The surface that this binder covered on its target, a DinB-like domain-containing protein from Chitinophagaceae, was a largely hydrophobic patch of helices flanked by loops, with a more polar area beside it. The binder was a helical miniprotein of 85 residues. All structures and binding effects described here were predicted by computation, and none was measured.

Target sequence: MKTATDLLQDFEEATNGYLDIVSGLSQDEINTVPNPGSWTAAQVTEHLCKSDIGMLRALNGPVYPTNRPPDAGVDNLRTVFLDFSTKLQSPDFIIPEDTTYDKDILMEAFKAGREQIGNAIISLDLTASCQMPIFGEPTRLELIYFVIFHTQRHINQVKRISEKLVSV

Starting binder sequence: GELTEEDLANLAEIARLQEEIRELLAKLSPNNQILVRFIFDLQLAGSNMDTPAQELAVYRDIERSLKRIVDAVLNGRPDEADRDI

Predicted structure:
């Protein structure tokens, strides 16, 4: 199991990898539809912001002792999220708005939420289990790995968007 | 205090939705169940469910989303639009 400092480094690397791509897009480019029916880069960023809000609430919610290795689910999460051939559409609660976004406001909101998650990585007991009454009992550690893998999946998506929008 | 008639109706509908959600989840592969359970765990954790009406709204959102996901998987939807999980 990684230390909190090593995990924070992995989380920051994924976050900065995403920001490097999206911050390079102009206000107009971040709001340009790359293909009919697909999300814009701004919409992908808002989707991550919504997911991060839920993540922070889960991390700060009630926890219980863990009766298994705290990282037992991580390899499955890695396999599932980093299989880019998977064709699952986003559930409703994290679907971005169908609107134009102000780049500066959006990027600052994303960074602020990511900073809060980074602080949680250092300050919280990552071995504790979150109780989800119907769907499962992930540890905080597994939740942080979910954020990392989910971000990496969307790095792949915004790379495709950027390549579509920017000429050779 | 006592639960209102509306509260009791909302709680009964929540129970029905919970059973439907279990049935829908069972239609997905084990790997897809991992993805969907994790995502909906975030929704439950992040939602205001202080009243039966608020809780019902959350379970309706989960059921709607899950129904759409299951239909897409089982019917082989060729949706090339990039609105990824």
């Amino acid at each position: 199991m990684k230390t909190a400092t090593d995990l924070l480094q992995d989380f920051e690397e994924a976050t900065n990898g995403y920001l490097d791509i999206v911050s390079g897009l102009s206000q107009d480019e971040i709001n340009t539809v790359p293909n009919p029916g697909s999300w814009t880069a701004a919409q992908v960023t808002e989707h991550l912001c919504k997911s991060d809000i839920g993540m922070l609430r889960a991390l700060n919610g009630p926890v219980y002792p863990t009766n298994r290795p705290p990282d037992a689910g991580v390899d499955n999460l890695r396999t599932v999220f980093l299989d880019f051939s998977t064709k699952l559409q986003s559930p409703d609660f994290i679907i971005p708005e169908d609107t134009t976004y102000d780049k500066d406001i959006l990027m600052e909101a994303f960074k602020a939420g990511r900073e809060q998650i980074g602080n949680a990585i250092i300050s919280l007991d990552l071995t504790a289990s979150c109780q989800m009454p119907i769907f499962g009992e992930p540890t905080r550690l597994e939740l942080i790995y979910f954020v990392i893998f989910h971000t990496q999946r969307h790095i792949n998506q915004v790379k495709r968007i950027s390549e579509k929008l920017v000429s050779v | 205090g006592e639960l209102t008639e509306e509260d009791l109706a909302n709680l009964a509908e929540i129970a029905r939705l919970q059973e439907e959600i279990r049935e829908l989840l069972a239609k997905l592969s084990p790997n897809n169940q991992i993805l969907v359970r994790f995502i909906f765990d975030l929704q439950l954790a992040g939602s205001n469910m202080d009243t039966p009406a608020q809780e019902l709204a959350v379970y309706r959102d989960i059921e709607r989303s899950l129904k759409r996901i299951v239909d897409a998987v089982l019917n082989g939807r060729p949706d090339e639009a990039d609105r990824d999980i």

Binder helix 2 lay across target Leu77, Val80 and Phe146, between loops carrying the target's Phe93 and Phe135. Helix 1 touched the Phe135 loop, helix 3 reached both loops, and the binder's C-terminal tail extended toward target Trp39, His150 and Arg160.

## Step 1: Y59W/D82H

Binder Tyr59, in helix 3, rested against target Ile134. Asp82, in the tail, formed a salt bridge with target Arg160 and hydrogen bonds with Ser38, Trp39 and Gln157. Together the substitutions were predicted to be harmless, but without a gain they were not kept. Trp59 still met Ile134, whereas His82 lost the aspartate's polar bonds. The pair could have concealed opposing effects.

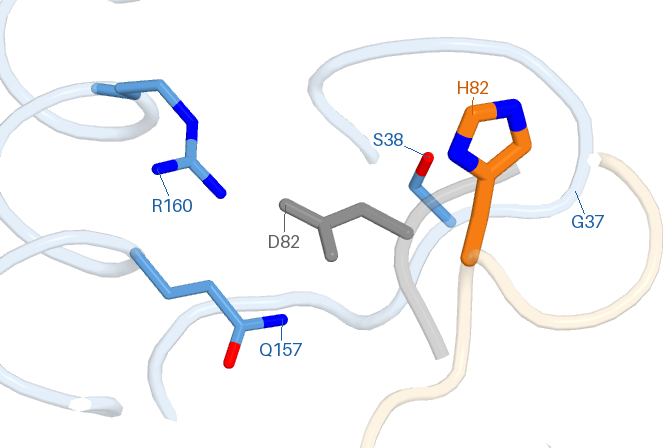
D82H near target Gly37, Ser38, Gln157 and Arg160, with the old side chain gray, the new one orange and target residues blue. Each close-up shows one of several predicted models, with close polar atoms joined by dashes; only those that persist from model to model count as bonds in the text.

## Step 2: R64I

Arg64, in binder helix 3, formed a salt bridge with target Asp92. The predicted effect of isoleucine was neutral, and the working design stayed as it was. Ile64 made no lasting target contact. The bridge seemed dispensable, perhaps because binder Ser65 and Arg68 also engaged Asp92.

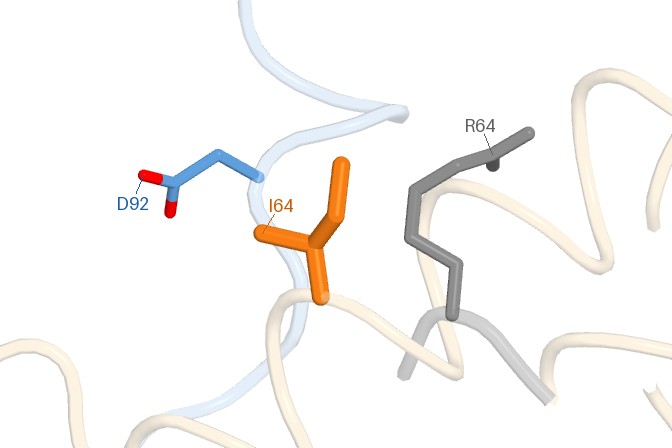
R64I beside target Asp92.

## Step 3: I69V

Binder Ile69, in helix 3, only grazed target Leu88 and Gln89. Shortening it to valine was expected neither to help nor to hurt, so isoleucine remained. Val69 settled against Leu88, while binder Ile39 exchanged target Pro91 and Phe93 for His150, suggesting that packing was rearranged without improving.

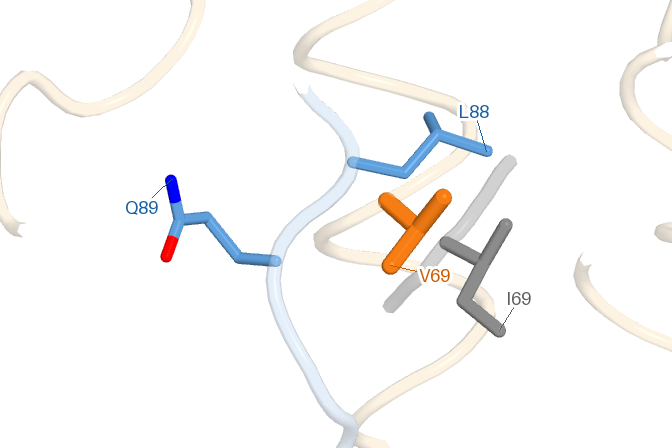
I69V with target Leu88 and Gln89.

## Step 4: F38M

In binder helix 2, Phe38 sat among target Leu77, Pro138, Glu142, Leu143 and Phe146. Methionine was predicted to be harmless, though it was not adopted. It retained Leu77, Leu143 and Phe146 as partners, so a flexible hydrophobic chain could apparently stand in for the ring.

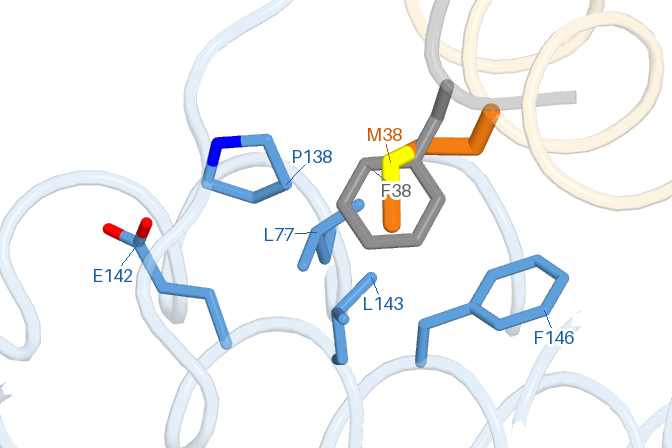
F38M among target Leu77, Pro138, Glu142, Leu143 and Phe146.

## Step 5: L42R/R83Q

Leu42, in binder helix 2, touched target Met55 and Phe146. Arg83, in the tail, lay on target Trp39 and hydrogen-bonded to the backbones of Gly37 and Ser90. The predicted effect was negative, and both substitutions were dropped.

Arg42 kept the leucine's partners and added hydrogen bonds to target Ser51 and His150, while Gln83 lost the Ser90 bond. Burying a charge among hydrophobic residues may have cost more than the new bonds returned, although neither substitution was tested alone.

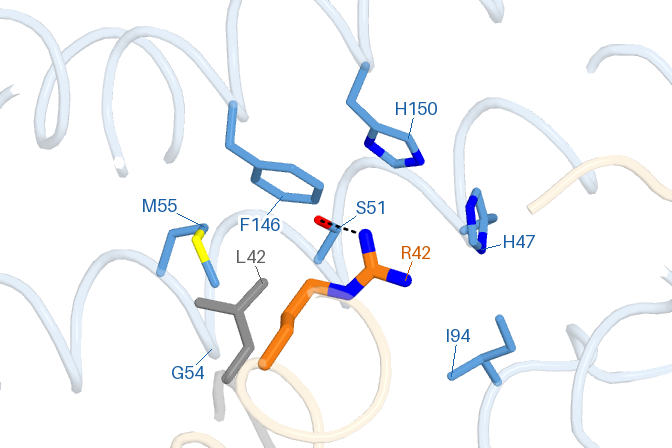
L42R amid target residues including Ser51, Met55, Phe146 and His150.

## Step 6: Y59W

Binder Tyr59, the helix 3 residue against target Ile134, was now replaced on its own. The substitution was predicted to be helpful and entered the working design. Trp59 kept the Ile134 contact, binder Leu44 shifted from target Phe135 to Ile134, and binder Ile34 gained target Val80. The larger ring probably covered the hydrophobic loop better. By inference, D82H had cancelled this benefit in step 1.

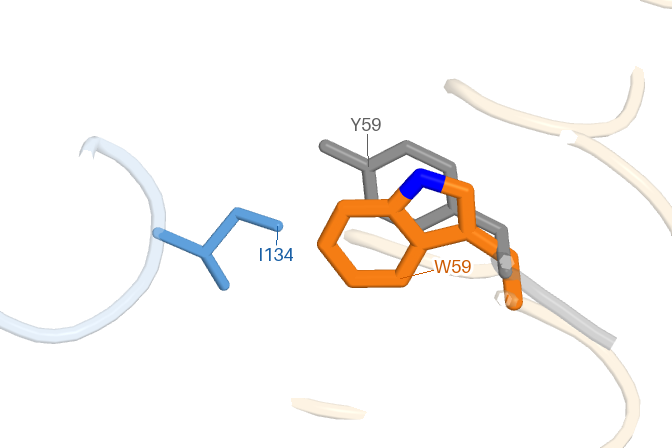
Y59W next to target Ile134.

## Step 7: D79W

Asp79, in the binder's tail, had only glancing contact with target Lys87 and Gln89. Tryptophan was expected to make little difference and was not retained. It lay along target Lys87, Leu88 and Gln89, but extra contact at this probably exposed edge seemed to be worth little.

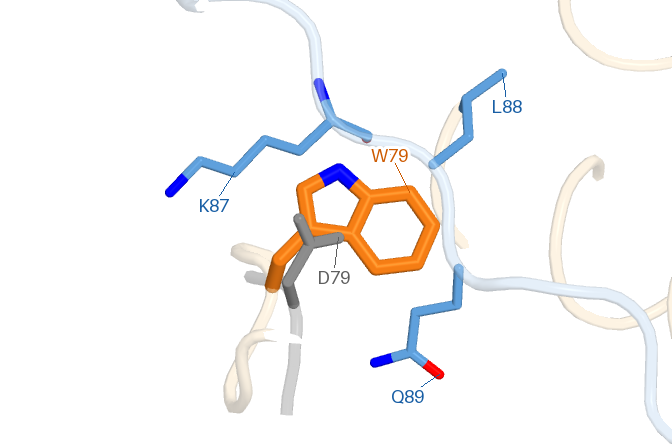
D79W alongside target Lys87, Leu88 and Gln89.

## Step 8: N31D/G46M

At opposite ends of binder helix 2, Asn31 touched target Val80 and the Gly46 backbone hydrogen-bonded to target Arg57. The pair had a neutral predicted effect and was set aside. Both interactions survived, and Met46 also reached target Lys50, Gly54 and Phe93. The contacts did not explain why this added packing brought no gain.

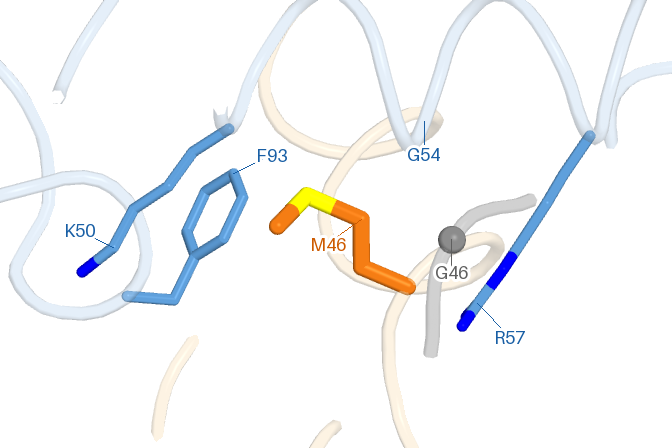
G46M with target Lys50, Gly54, Arg57 and Phe93.

## Step 9: D41M/N48I

Asp41, in binder helix 2, lay against target Met132 and Phe135 and hydrogen-bonded to the latter's backbone. Asn48, in the following binder loop, brushed target Arg57. The predicted effect was strongly positive, and both substitutions joined Y59W in the working design.

Met41 nestled against target Met132, Phe135, Gly136 and Pro138, and binder Gln18 and Arg22 picked up target Ile134. Ile48 had no persistent target contact. Replacing a partly buried charge with a hydrophobic chain was the likeliest explanation, but a contribution from N48I could not be excluded.

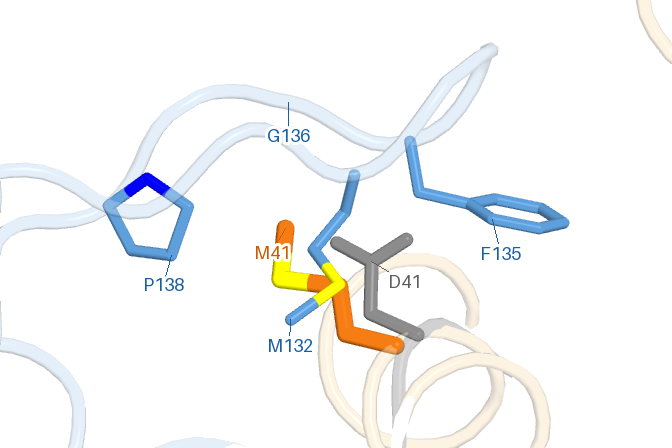
D41M against target Met132, Phe135, Gly136 and Pro138.

## Step 10: R83K

In the binder's tail, Arg83 now covered target Gly37, Ser38 and Trp39 and hydrogen-bonded to the Gly37 backbone. Lysine was predicted to be harmless but no better, so arginine stayed. Lys83 kept the packing without the hydrogen bond, which suggested that this bond mattered little.

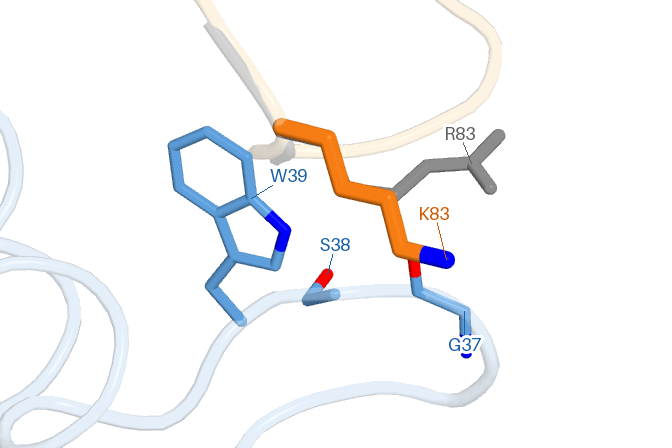
R83K near target Gly37, Ser38 and Trp39.

## Step 11: N31E

Asn31 met target Val80 at the start of binder helix 2. Glutamate was expected to leave binding about the same and was not carried forward. It touched Val80 as aspartate had in step 8, so this position appeared tolerant of a negative charge and a small change in length.

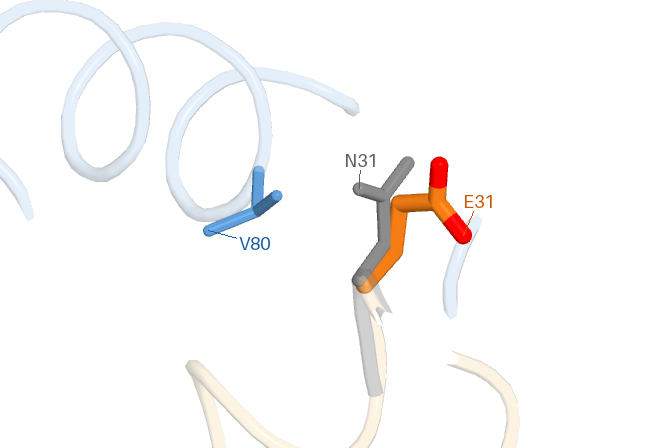
N31E beside target Val80.

## Step 12: I85S

The binder's C-terminal Ile85 rested on target Leu88, Ser90 and Pro91, while its backbone hydrogen-bonded to target His47, His150 and Leu88. Serine was predicted to be harmful and was rejected. It added hydrogen bonds to target Gln89, Ser90 and His154 but gave up the packing against Leu88 and Pro91. Such bonds compete with water and probably could not repay the lost hydrophobic contact.

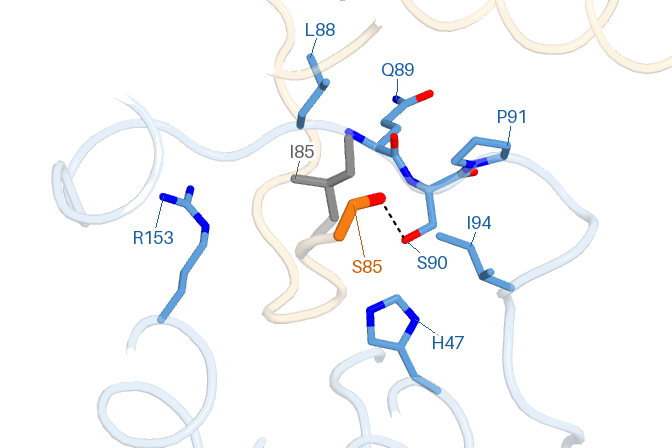
I85S among target residues including His47, Leu88, Gln89, Ser90 and Pro91.

## Step 13: R37F/D79N

Arg37, in binder helix 2, leaned on target Phe135 and hydrogen-bonded to the backbones of Ile134 and Phe135. Asp79, in the tail, skimmed target Lys87. The pair was expected to hurt badly and was discarded.

Phe37 touched target Phe135 and Gly136 but could not supply the arginine's bonds, and binder Ile21 and Met41 lost Phe135 and Gly136, respectively. Asn79 hardly reached the target. Since position 79 had tolerated tryptophan, R37F was the more likely cause, though it was not isolated.

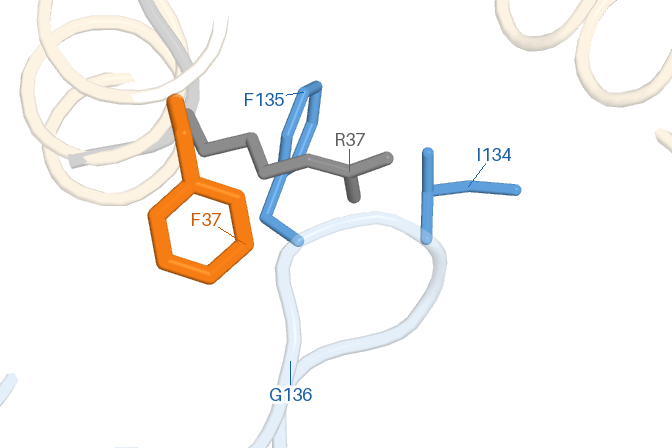
R37F with target Ile134, Phe135 and Gly136.

## Step 14: I62W

Ile62, in binder helix 3, was among the side chains surrounding target Phe135. The predicted effect of tryptophan was strongly negative, and isoleucine was retained. Trp62 reached target Phe93 as well as Phe135, but binder Ile21 lost Phe135, Ile39 lost Phe93, and Met41 lost target Gly136. The bulky ring probably crowded an already filled pocket.

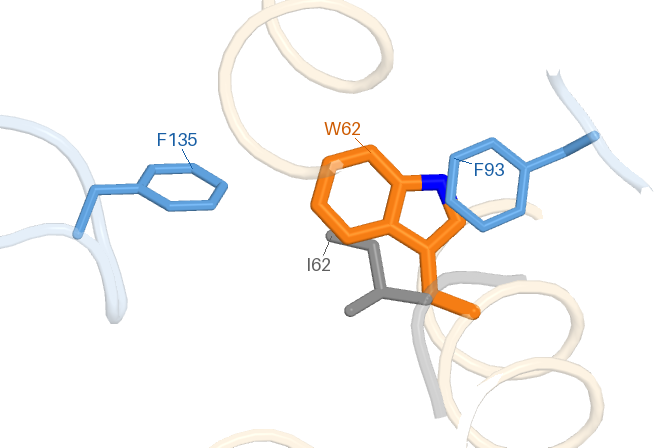
I62W with target Phe93 and Phe135.

## Step 15: P78G

Pro78, in the binder's tail, made only faint contact with target Lys87. Glycine was predicted to be harmless, with no gain to change the working design. It was similarly remote from Lys87, and the backbone of binder Asp84 gained a hydrogen bond to target Ser90. The proline's rigidity appeared unnecessary.

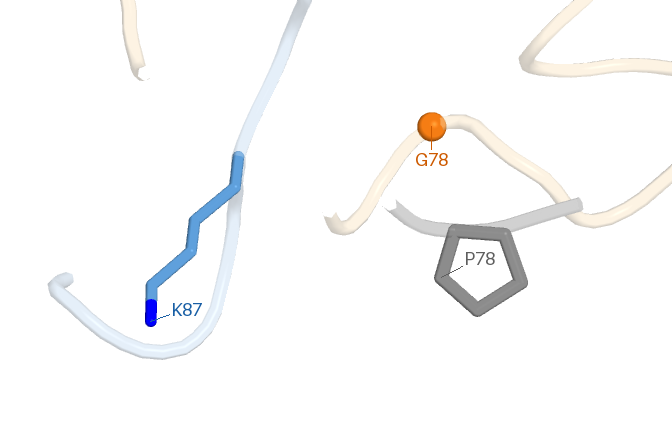
P78G near target Lys87.

## The resulting design

The best design overall carried D41M/N48I/Y59W and was predicted to bind far better than the starting binder, with a confidently modelled interface.

Final binder sequence: GELTEEDLANLAEIARLQEEIRELLAKLSPNNQILVRFIFMLQLAGSIMDTPAQELAVWRDIERSLKRIVDAVLNGRPDEADRDI

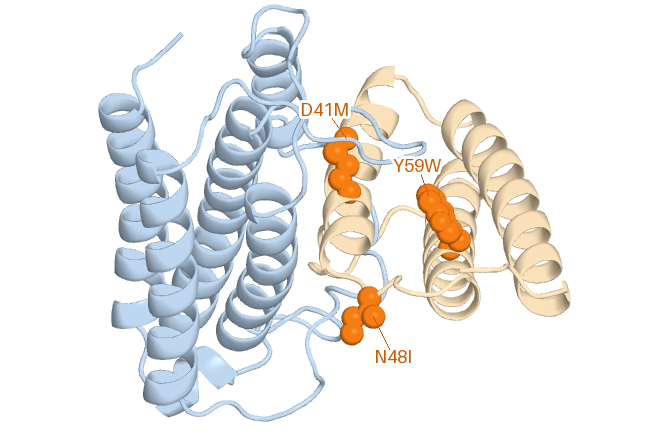
The final complex, with the target pale blue, the binder pale orange and the side chains changed by D41M/N48I/Y59W as orange spheres.

## What the target wanted

The predictions favored a close hydrophobic fit around the target loop from Met132 to Pro138. On the binder, this meant a large aromatic at 59, a compact aliphatic at 62, and methionine at 41, tested only with Ile48. Arg37 appeared worth keeping for its bonds to that loop's backbone. Hydrophobic side chains at binder positions 38 and 42 suited the patch around target Phe146, with phenylalanine or methionine acceptable at 38. In the tail, the predictions favored Ile85 for its packing and, by inference, Asp82 for its polar bonds.

The changes to avoid were extra bulk at binder position 62, a small polar residue at 85 and, less certainly, a charge at 42 or loss of the hydrogen-bond donor at 37. Positions 31, 64, 69, 78 and 79 accepted individual substitutions without predicted benefit. Added contacts alone were a poor guide to predicted binding, especially when they came at the expense of existing hydrophobic packing.